The surface this binder covers is mostly helical, with a patch of phenylalanines and leucines, several charged and polar side chains, and a few adjoining loops. It belongs to a DNA-binding MarR family transcriptional regulator from Micrococcaceae.

Target sequence: MAAITAVMRTASIYLQRADAILKPHGLTFARFEVLALLGFSKRGSLPMSQASQLLQVHATSLTNSVDRLEATGLVRRIPHPTDGRTRLLELTAAGQQVLPAARGDLNEKLFAQSDLSGTDATEIFEILARFRKASGDFL

The starting design, a helical minibinder of 68 residues: MNKKAVKKLEKLVEGAGSNSYELLHAMYVASDYLTPEQAVEVMERAVIKLGNKKALKQVRKFKDLIEN

Predicted structure:
């Protein structure tokens, strides 16, 4: 009981920290993940269905994030050149400028600043990996 | 190529298994030290060595994204 509640509260704390770090960039963590994924594409674009699959989010959640990103000029929807049933997400020039700064802030302020020792972080990861494997989250 | 970054990425890939979200985050972490092309090459080699067919499929989706 205490362990489950602790995991839930820890996830909320880390998500709140990520959102706070990203707020000056006009982003939430969910919207940052969309930008980061697009930033890996050589063309700077990718089908919405592929984005949903790679991010492991429901299509509705992706649509909400894309709506916000489009409203702030960081991405745009364009028609797929050969498949009329698919929309491409495209990173704008503004999105290309925001992404490196946002990524750098997350790496420096969230991922590099663990409140956990290296040993504790490793043990927590391994405990959670065993649970996730037993629950069918991977493999 | 930054050997410390390579080893860190290999460890993250081992922990991620076939989970595309975890593999994507491994690339985020590596992006300060490795190009996307370098990162996906390291990830592919690590996954082949581990023999995880589902993970290999996911890494090759990222490779296609980076190269196309």
């Amino acid at each position: 009981m205490a362990a489950i509640t602790a995991v839930m509260r820890t996830a909320s704390i880390y998500l709140q920290r990520a959102d706070a770090i990203l707020k000056p960039h006009g982003l939430t963590f969910a919207r940052f993940e969309v930008l980061a994924l697009l930033g890996f594409s050589k063309r700077g674009s990718l089908p919405m269905s592929q984005a949903s699959q790679l991010l492991q989010v429901h299509a509705t959640s992706l649509t909400n994030s894309v709506d916000r990103l489009e409203a702030t000029g960081l991405v745009r929807r364009i028609p797929h050149p050969t498949d009329g049933r698919t929309r491409l997400l495209e990173l704008t020039a503004a999105g290309q400028q925001v992404l490196p700064a946002a990524r750098g802030d997350l790496n420096e302020k969230l991922f590099a600043q663990s409140d956990l020792s290296g040993t504790d972080a490793t043990e927590i990861f391994e405990i959670l990996a065993r649970f996730r494997k037993a629950s069918g989250d991977f493999l | 190529m930054n050997k410390k970054a390579v080893k860190k990425l290999e460890k993250l890939v081992e922990g991620a298994g076939s989970n595309s979200y975890e593999l994507l985050h491994a690339m985020y972490v590596a992006s300060d030290y490795l190009t996307p092309e370098q990162a996906v090459e390291v990830m592919e080699r690590a996954v082949i060595k581990l023999g995880n067919k589902k993970a290999l499929k996911q890494v090759r989706k990222f490779k296609d994204l980076i190269e196309n």

Every structure and every effect on binding described here is predicted by computation, not measured. Each design is made from, and compared with, the working design, meaning the best so far. Mutated positions always belong to the binder.

We begin with L to Y at position 65, in helix 4. The leucine lies against target F40, S41 and L46 and shares a backbone hydrogen bond with K42. The design scores about level with the start, so leucine stays. Tyrosine touches target L37, S41 and L46 and hydrogen-bonds to the L37 backbone, apparently a fair exchange for the F40 and K42 contacts.

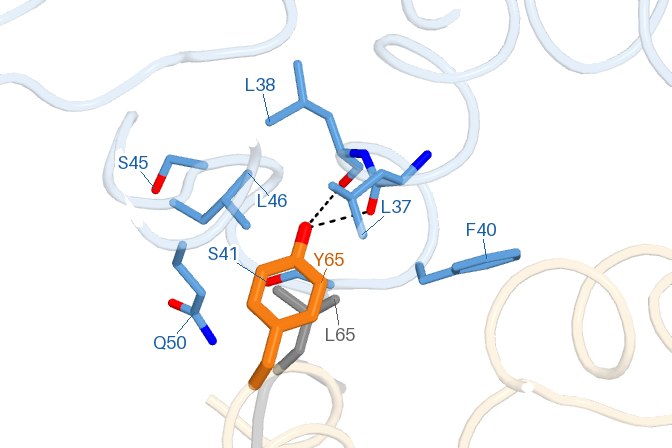
L to Y at position 65, with the old side chain gray, the new one orange and target residues, including L37, F40, S41 and L46, blue. Dashes in these pictures mark polar contacts in a single prediction; a bond that most other predictions lack is treated as absent in the text.

In helix 2, S to Q at position 20 replaces a serine that only grazes target Q53, L54 and Q56. Predicted binding hardly moves, and the mutation is dropped. Glutamine hydrogen-bonds to the backbones of Q53 and L54 and rests on Q56, but binder Y21, E22 and L24 lose some packing, which may cancel the gain.

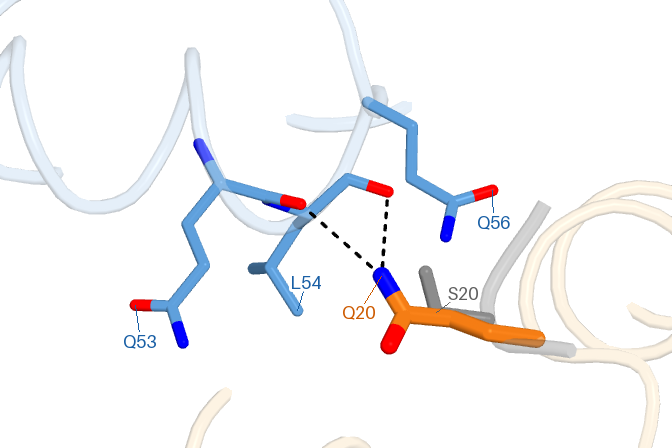
S to Q at position 20, beside target Q53, L54 and Q56.

F to W at position 62 enlarges a helix 4 ring that sits on target L54. The two designs score much alike, and phenylalanine remains. Tryptophan meets target L37 and F40 instead, while binder L24 loses L37, so hydrophobic contact seems merely to be redistributed.

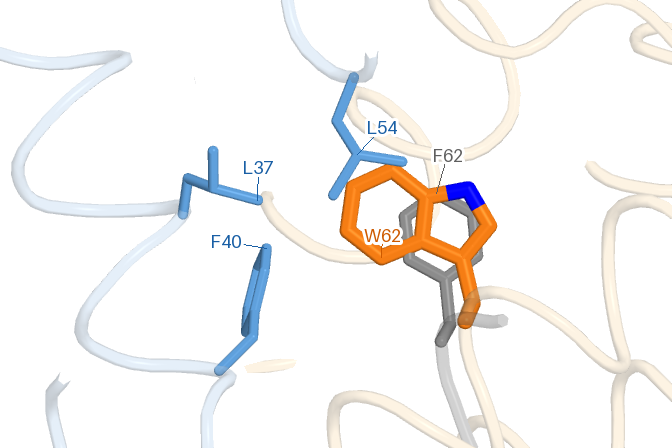
F to W at position 62, with target L37, F40 and L54.

G to S at position 15 adds a side chain in helix 1, where glycine brushes target F125 and F138. The design is predicted to bind about as before and is not kept. Serine settles against F125, probably too small a contact to matter.

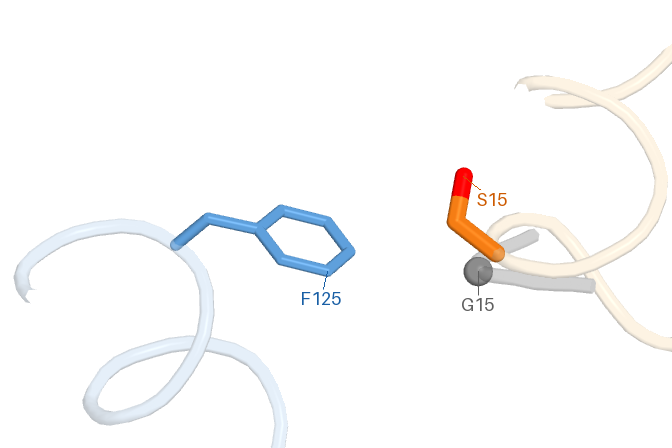
G to S at position 15, near target F125.

The next design pairs A to I at position 39, in helix 3, with I to V at position 66, in helix 4. The alanine has no lasting target contact, while the isoleucine at 66 leans on target F40. This pair is predicted to bind far more tightly and becomes the working design. V66 still meets F40, and I39 just reaches it. The fit around that ring may improve, but these modest contact changes do not explain so large a gain, and neither mutation can be credited alone.

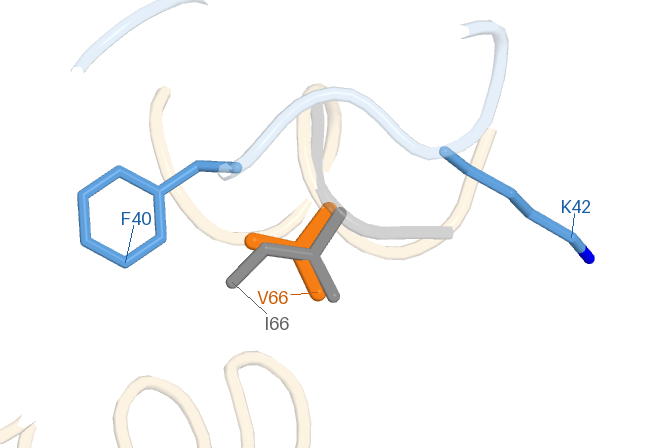
I to V at position 66, with target F40 and K42.

Now G to Y at position 15 comes with M to L at position 27. The glycine lightly touches target F125, R132 and F138, and the methionine, in helix 2, lies on target F40. The result scores below the working design and is set aside. Y15 rests on F125 and L27 retains F40. Tyrosine may be too bulky, or branched leucine may fit less well than flexible methionine; the pairing leaves this open.

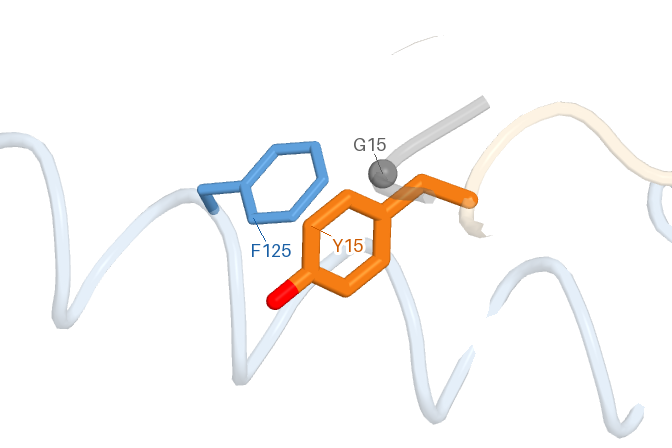
G to Y at position 15, near target F125.

L to I at position 65 moves the branch point of a side chain that now contacts target L37, F40, S41 and L46. Binding is predicted to be tighter, and this becomes the working design. Isoleucine keeps S41, L46 and the backbone bond to target K42, but gives up L37 and F40. Elsewhere, binder N19 gains target D137 and F138, and binder Y21 gains target L55. Since position 65 itself touches less, the benefit may lie in how the whole binder sits.

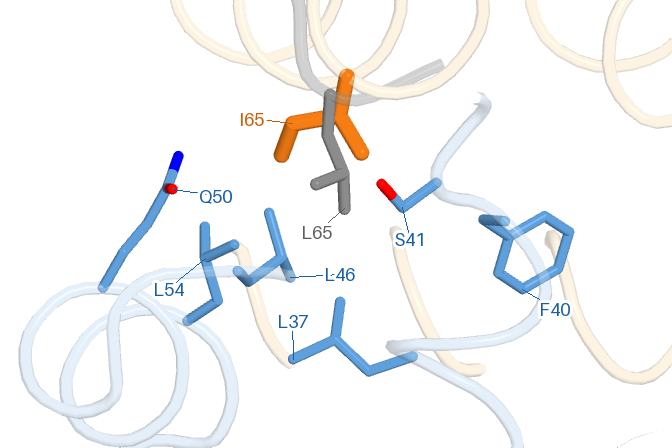
L to I at position 65, among target L37, F40, S41 and L46.

E to H at position 22, in helix 2, removes a glutamate that lies along target R132 and forms a salt bridge with it. The prediction is essentially unchanged, so glutamate stays. Histidine packs against the same arginine and hydrogen-bonds to it, suggesting that a negative charge is dispensable here.

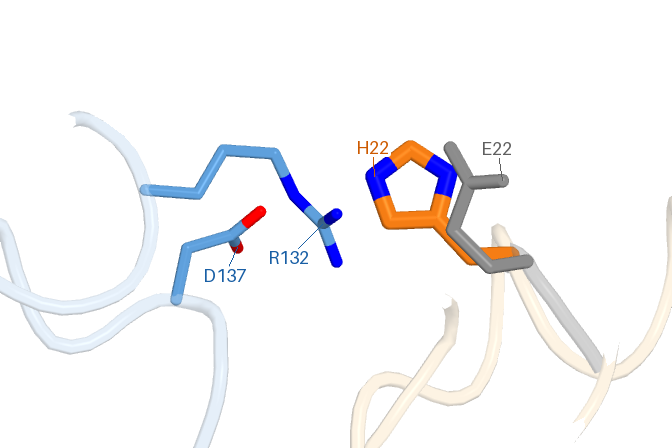
E to H at position 22, with target R132 and D137.

V to L at position 29 lengthens a helix 2 residue that touches target F111 and hydrogen-bonds through its backbone to target N107. This scores on a par with the working design and is not adopted. Leucine holds F111 but loses the N107 bond, while binder H25 shifts from F111 to target F29 and E33. Gains and losses plausibly balance.

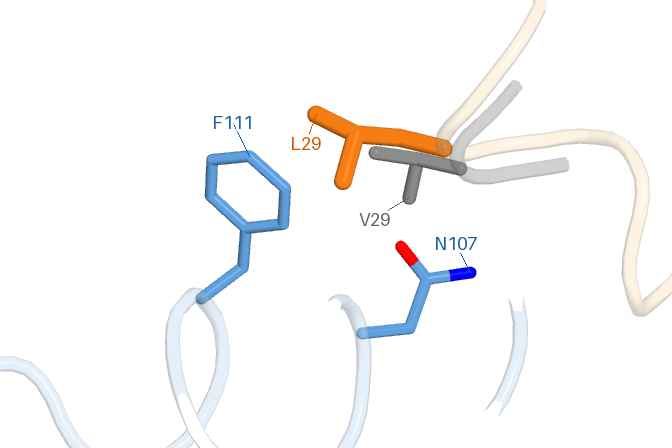
V to L at position 29, beside target N107 and F111.

In a binder loop, N to I at position 52 replaces an asparagine that scarcely reaches target L139. The design is predicted to bind more weakly, and asparagine is retained. Isoleucine also only skims L139, while binder S18 loses its hydrogen bond to that residue's backbone, and binder S20 and Y21 lose packing on target L54 and L55. The cost may be indirect, through a change in the loop's shape.

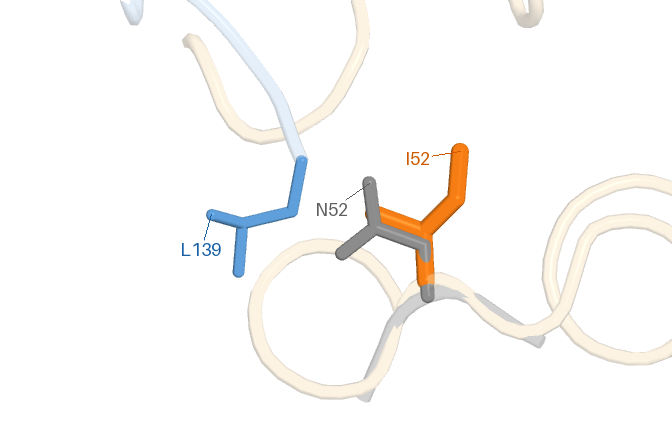
N to I at position 52, near target L139, with the old binder laid onto the new pose.

D to M at position 32 takes away a loop aspartate that forms a salt bridge with target R103 and a hydrogen bond with N107. It scores about the same, leaving aspartate in place. Methionine lies across target R103, G104 and N107, so nonpolar packing appears able to stand in for the polar bonds.

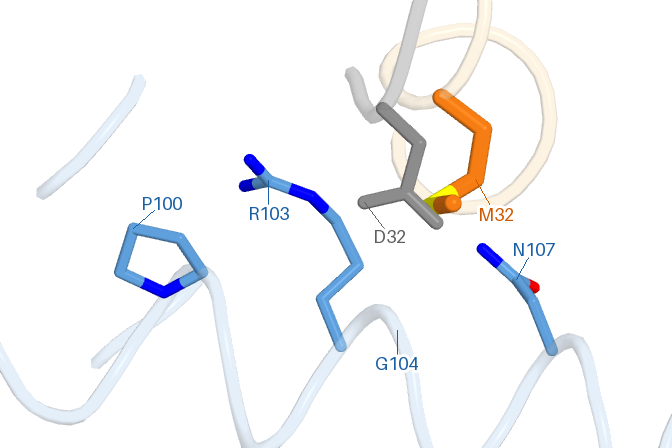
D to M at position 32, with target R103, G104 and N107.

V to R at position 66 puts a long, charged side chain where valine meets target F40. This design scores far below the working design and is discarded. Arginine touches and hydrogen-bonds to target F40 and K42, yet binder S20 loses target L54 and binder L24 loses F40. Making room for it probably disturbs helix 2, a reminder that local gains can have distant costs.

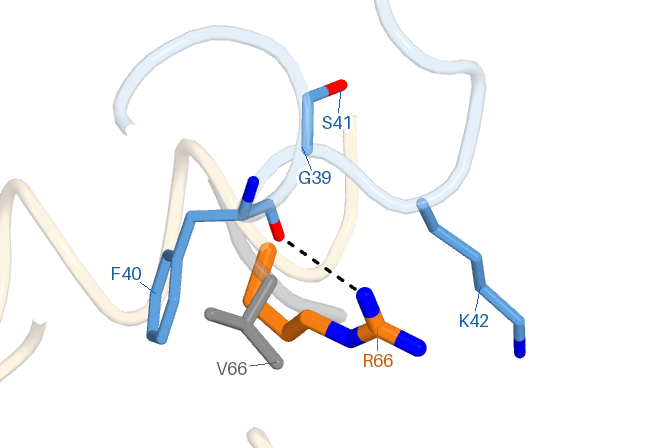
V to R at position 66, beside target F40, S41 and K42.

Y to W at position 21, in helix 2, is combined with N to K at position 68, the binder's C terminus. The tyrosine hydrogen-bonds to target E33 and contacts E33, L55 and Q56; the asparagine's backbone bonds to target R43. Predicted binding is little altered, and neither mutation is kept. W21 preserves the E33 bond and the packing on L55 and Q56, and K68 preserves the R43 bond, which may explain the tie.

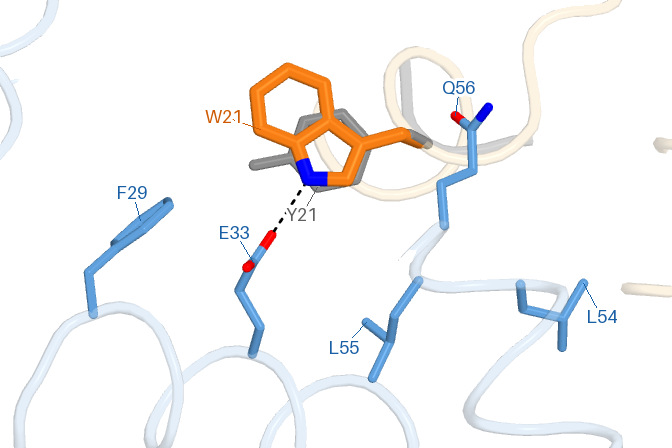
Y to W at position 21, with target E33, L55 and Q56.

V to W at position 66 swaps the valine on target F40 for a large aromatic ring. It is predicted to bind far more weakly, so valine stays. Tryptophan contacts target F40 and K42, but binder S18, N19 and S20 lose interactions with target L139, F138 and L54, respectively. Arginine and tryptophan differ chemically yet fare alike, pointing to size as the likely problem.

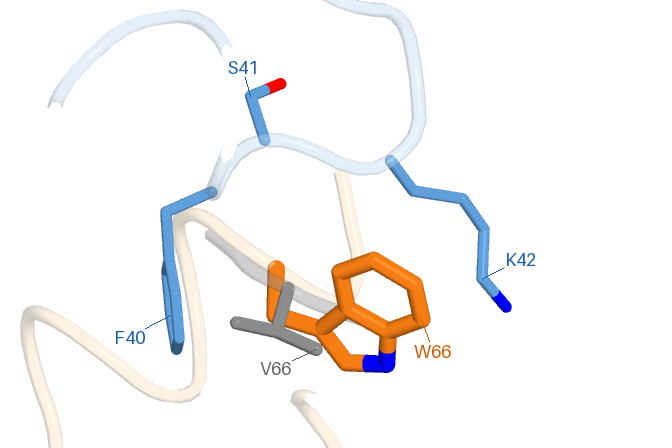
V to W at position 66, beside target F40, S41 and K42.

Consider I to S at position 65 together with N to H at position 68. The isoleucine rests on target S41 and L46 with a backbone bond to K42, and the asparagine's backbone bonds to target R43. The pair scores far below the working design and is rejected. H68 keeps its bond, whereas S65 makes only glancing contact, and binder Y21 loses its hydrogen bond to target E33. Lost hydrophobic packing at 65 is a plausible cause, though histidine may contribute.

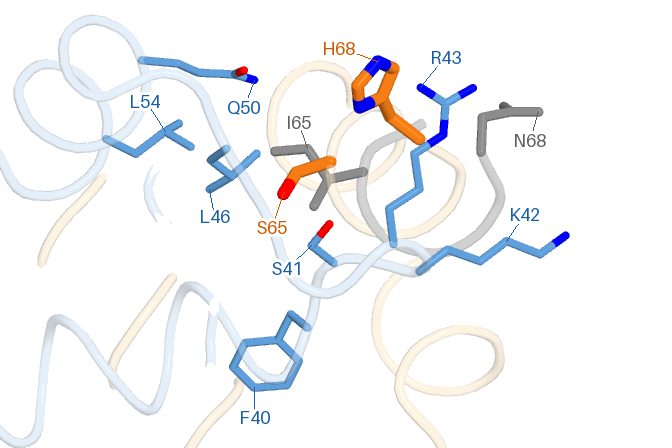
I to S at position 65 and N to H at position 68, with target S41, K42, R43 and L46.

Another design joins I to V at position 39 with F to D at position 62. The isoleucine grazes target F40, and the phenylalanine covers target L54. Predicted binding is far weaker, and the working design stands. No reliable bound arrangement emerges, so new contacts cannot be described. Placing a charge against a leucine is likely to be costly, but the two mutations cannot be separated.

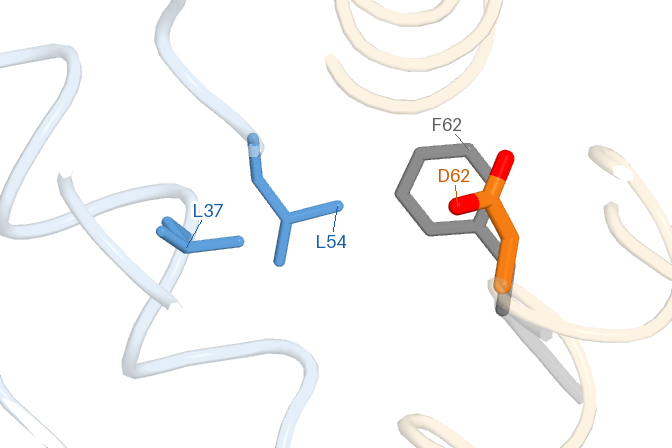
F to D at position 62, with target L37 and L54.

N to Y at position 68 changes only the terminal residue, whose backbone bonds to target R43. The design scores far below the working design and is not carried forward. Tyrosine lies against target R43 and S45 without that bond, and binder S18, N19 and S20 lose hydrogen bonds to the target's backbone. Lysine kept the R43 bond in a tolerated pair, so the ring may be drawing the binder into a poorer position.

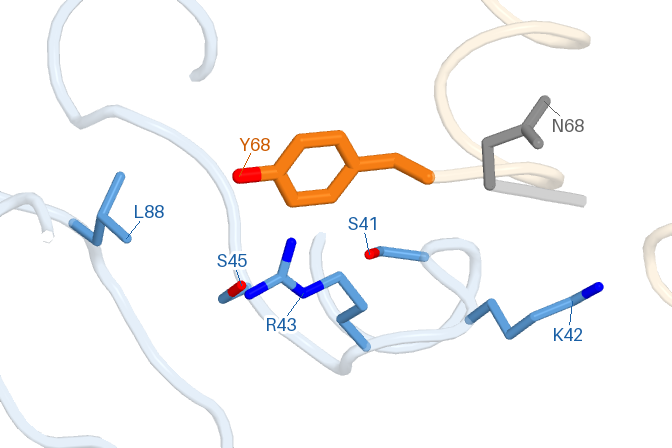
N to Y at position 68, near target K42, R43 and S45.

Y to R at position 21 replaces the tyrosine that hydrogen-bonds to target E33 and touches E33, L55 and Q56. This design is predicted to bind far more tightly and becomes the working design. Arginine forms a salt bridge with E33, still rests on L55, and adds a backbone hydrogen bond with target L54. The backbones of binder G15 and A16 also gain bonds to target R132, although binder N19 loses target D137 and F138. Tyrosine and tryptophan both offer E33 a neutral hydrogen bond, so the complementary charge is the likely advantage.

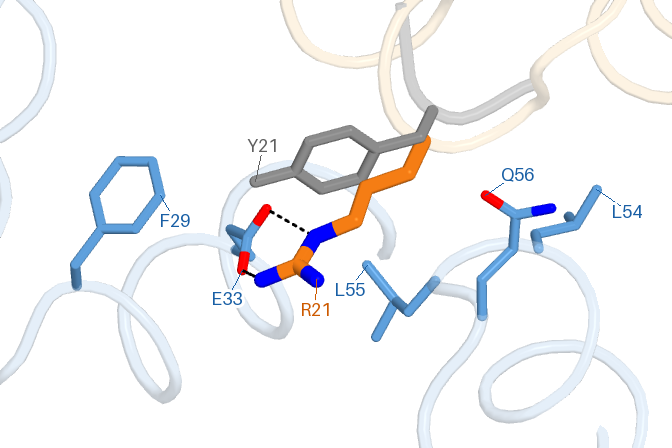
Y to R at position 21, with target E33, L54, L55 and Q56.

The best design overall therefore carries R21, I39, I65 and V66, and it scores far above the start.

Its sequence: MNKKAVKKLEKLVEGAGSNSRELLHAMYVASDYLTPEQIVEVMERAVIKLGNKKALKQVRKFKDIVEN

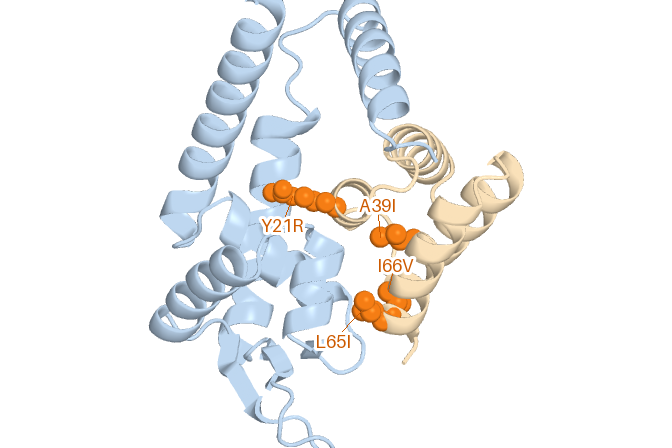
The final complex, with the target pale blue, the binder pale orange and the side chains that differ from the start as orange spheres.

What the predictions favor against this target is a close hydrophobic fit bordered by matched polar groups. In the final interface, which is modelled with confidence, binder helix 2 supplies much of the contact. Binder L24, M27 and Y28 gather around target F40, joined by binder P36, I39 and V66, and Y28 also reaches target F29, F32 and F111. At position 21, the preferred side chain is arginine, which pairs with target E33. Binder D32 pairs with target R103, although charge seems optional there, as it does at position 22.

In helix 4, the predictions favor an aromatic residue at 62 near target L37 and L54, isoleucine at 65 against target S41 and L46, and compact valine at 66, whose benefit is seen only together with I39. They disfavor long or bulky side chains at 66, tyrosine at 68 and isoleucine at loop position 52. Paired mutations also argue, less directly, against aspartate at 62, serine at 65, and tyrosine at 15 combined with leucine at 27. Extra local contact alone does not ensure tighter predicted binding, particularly when binder residues 18 to 21 lose their hold on the target.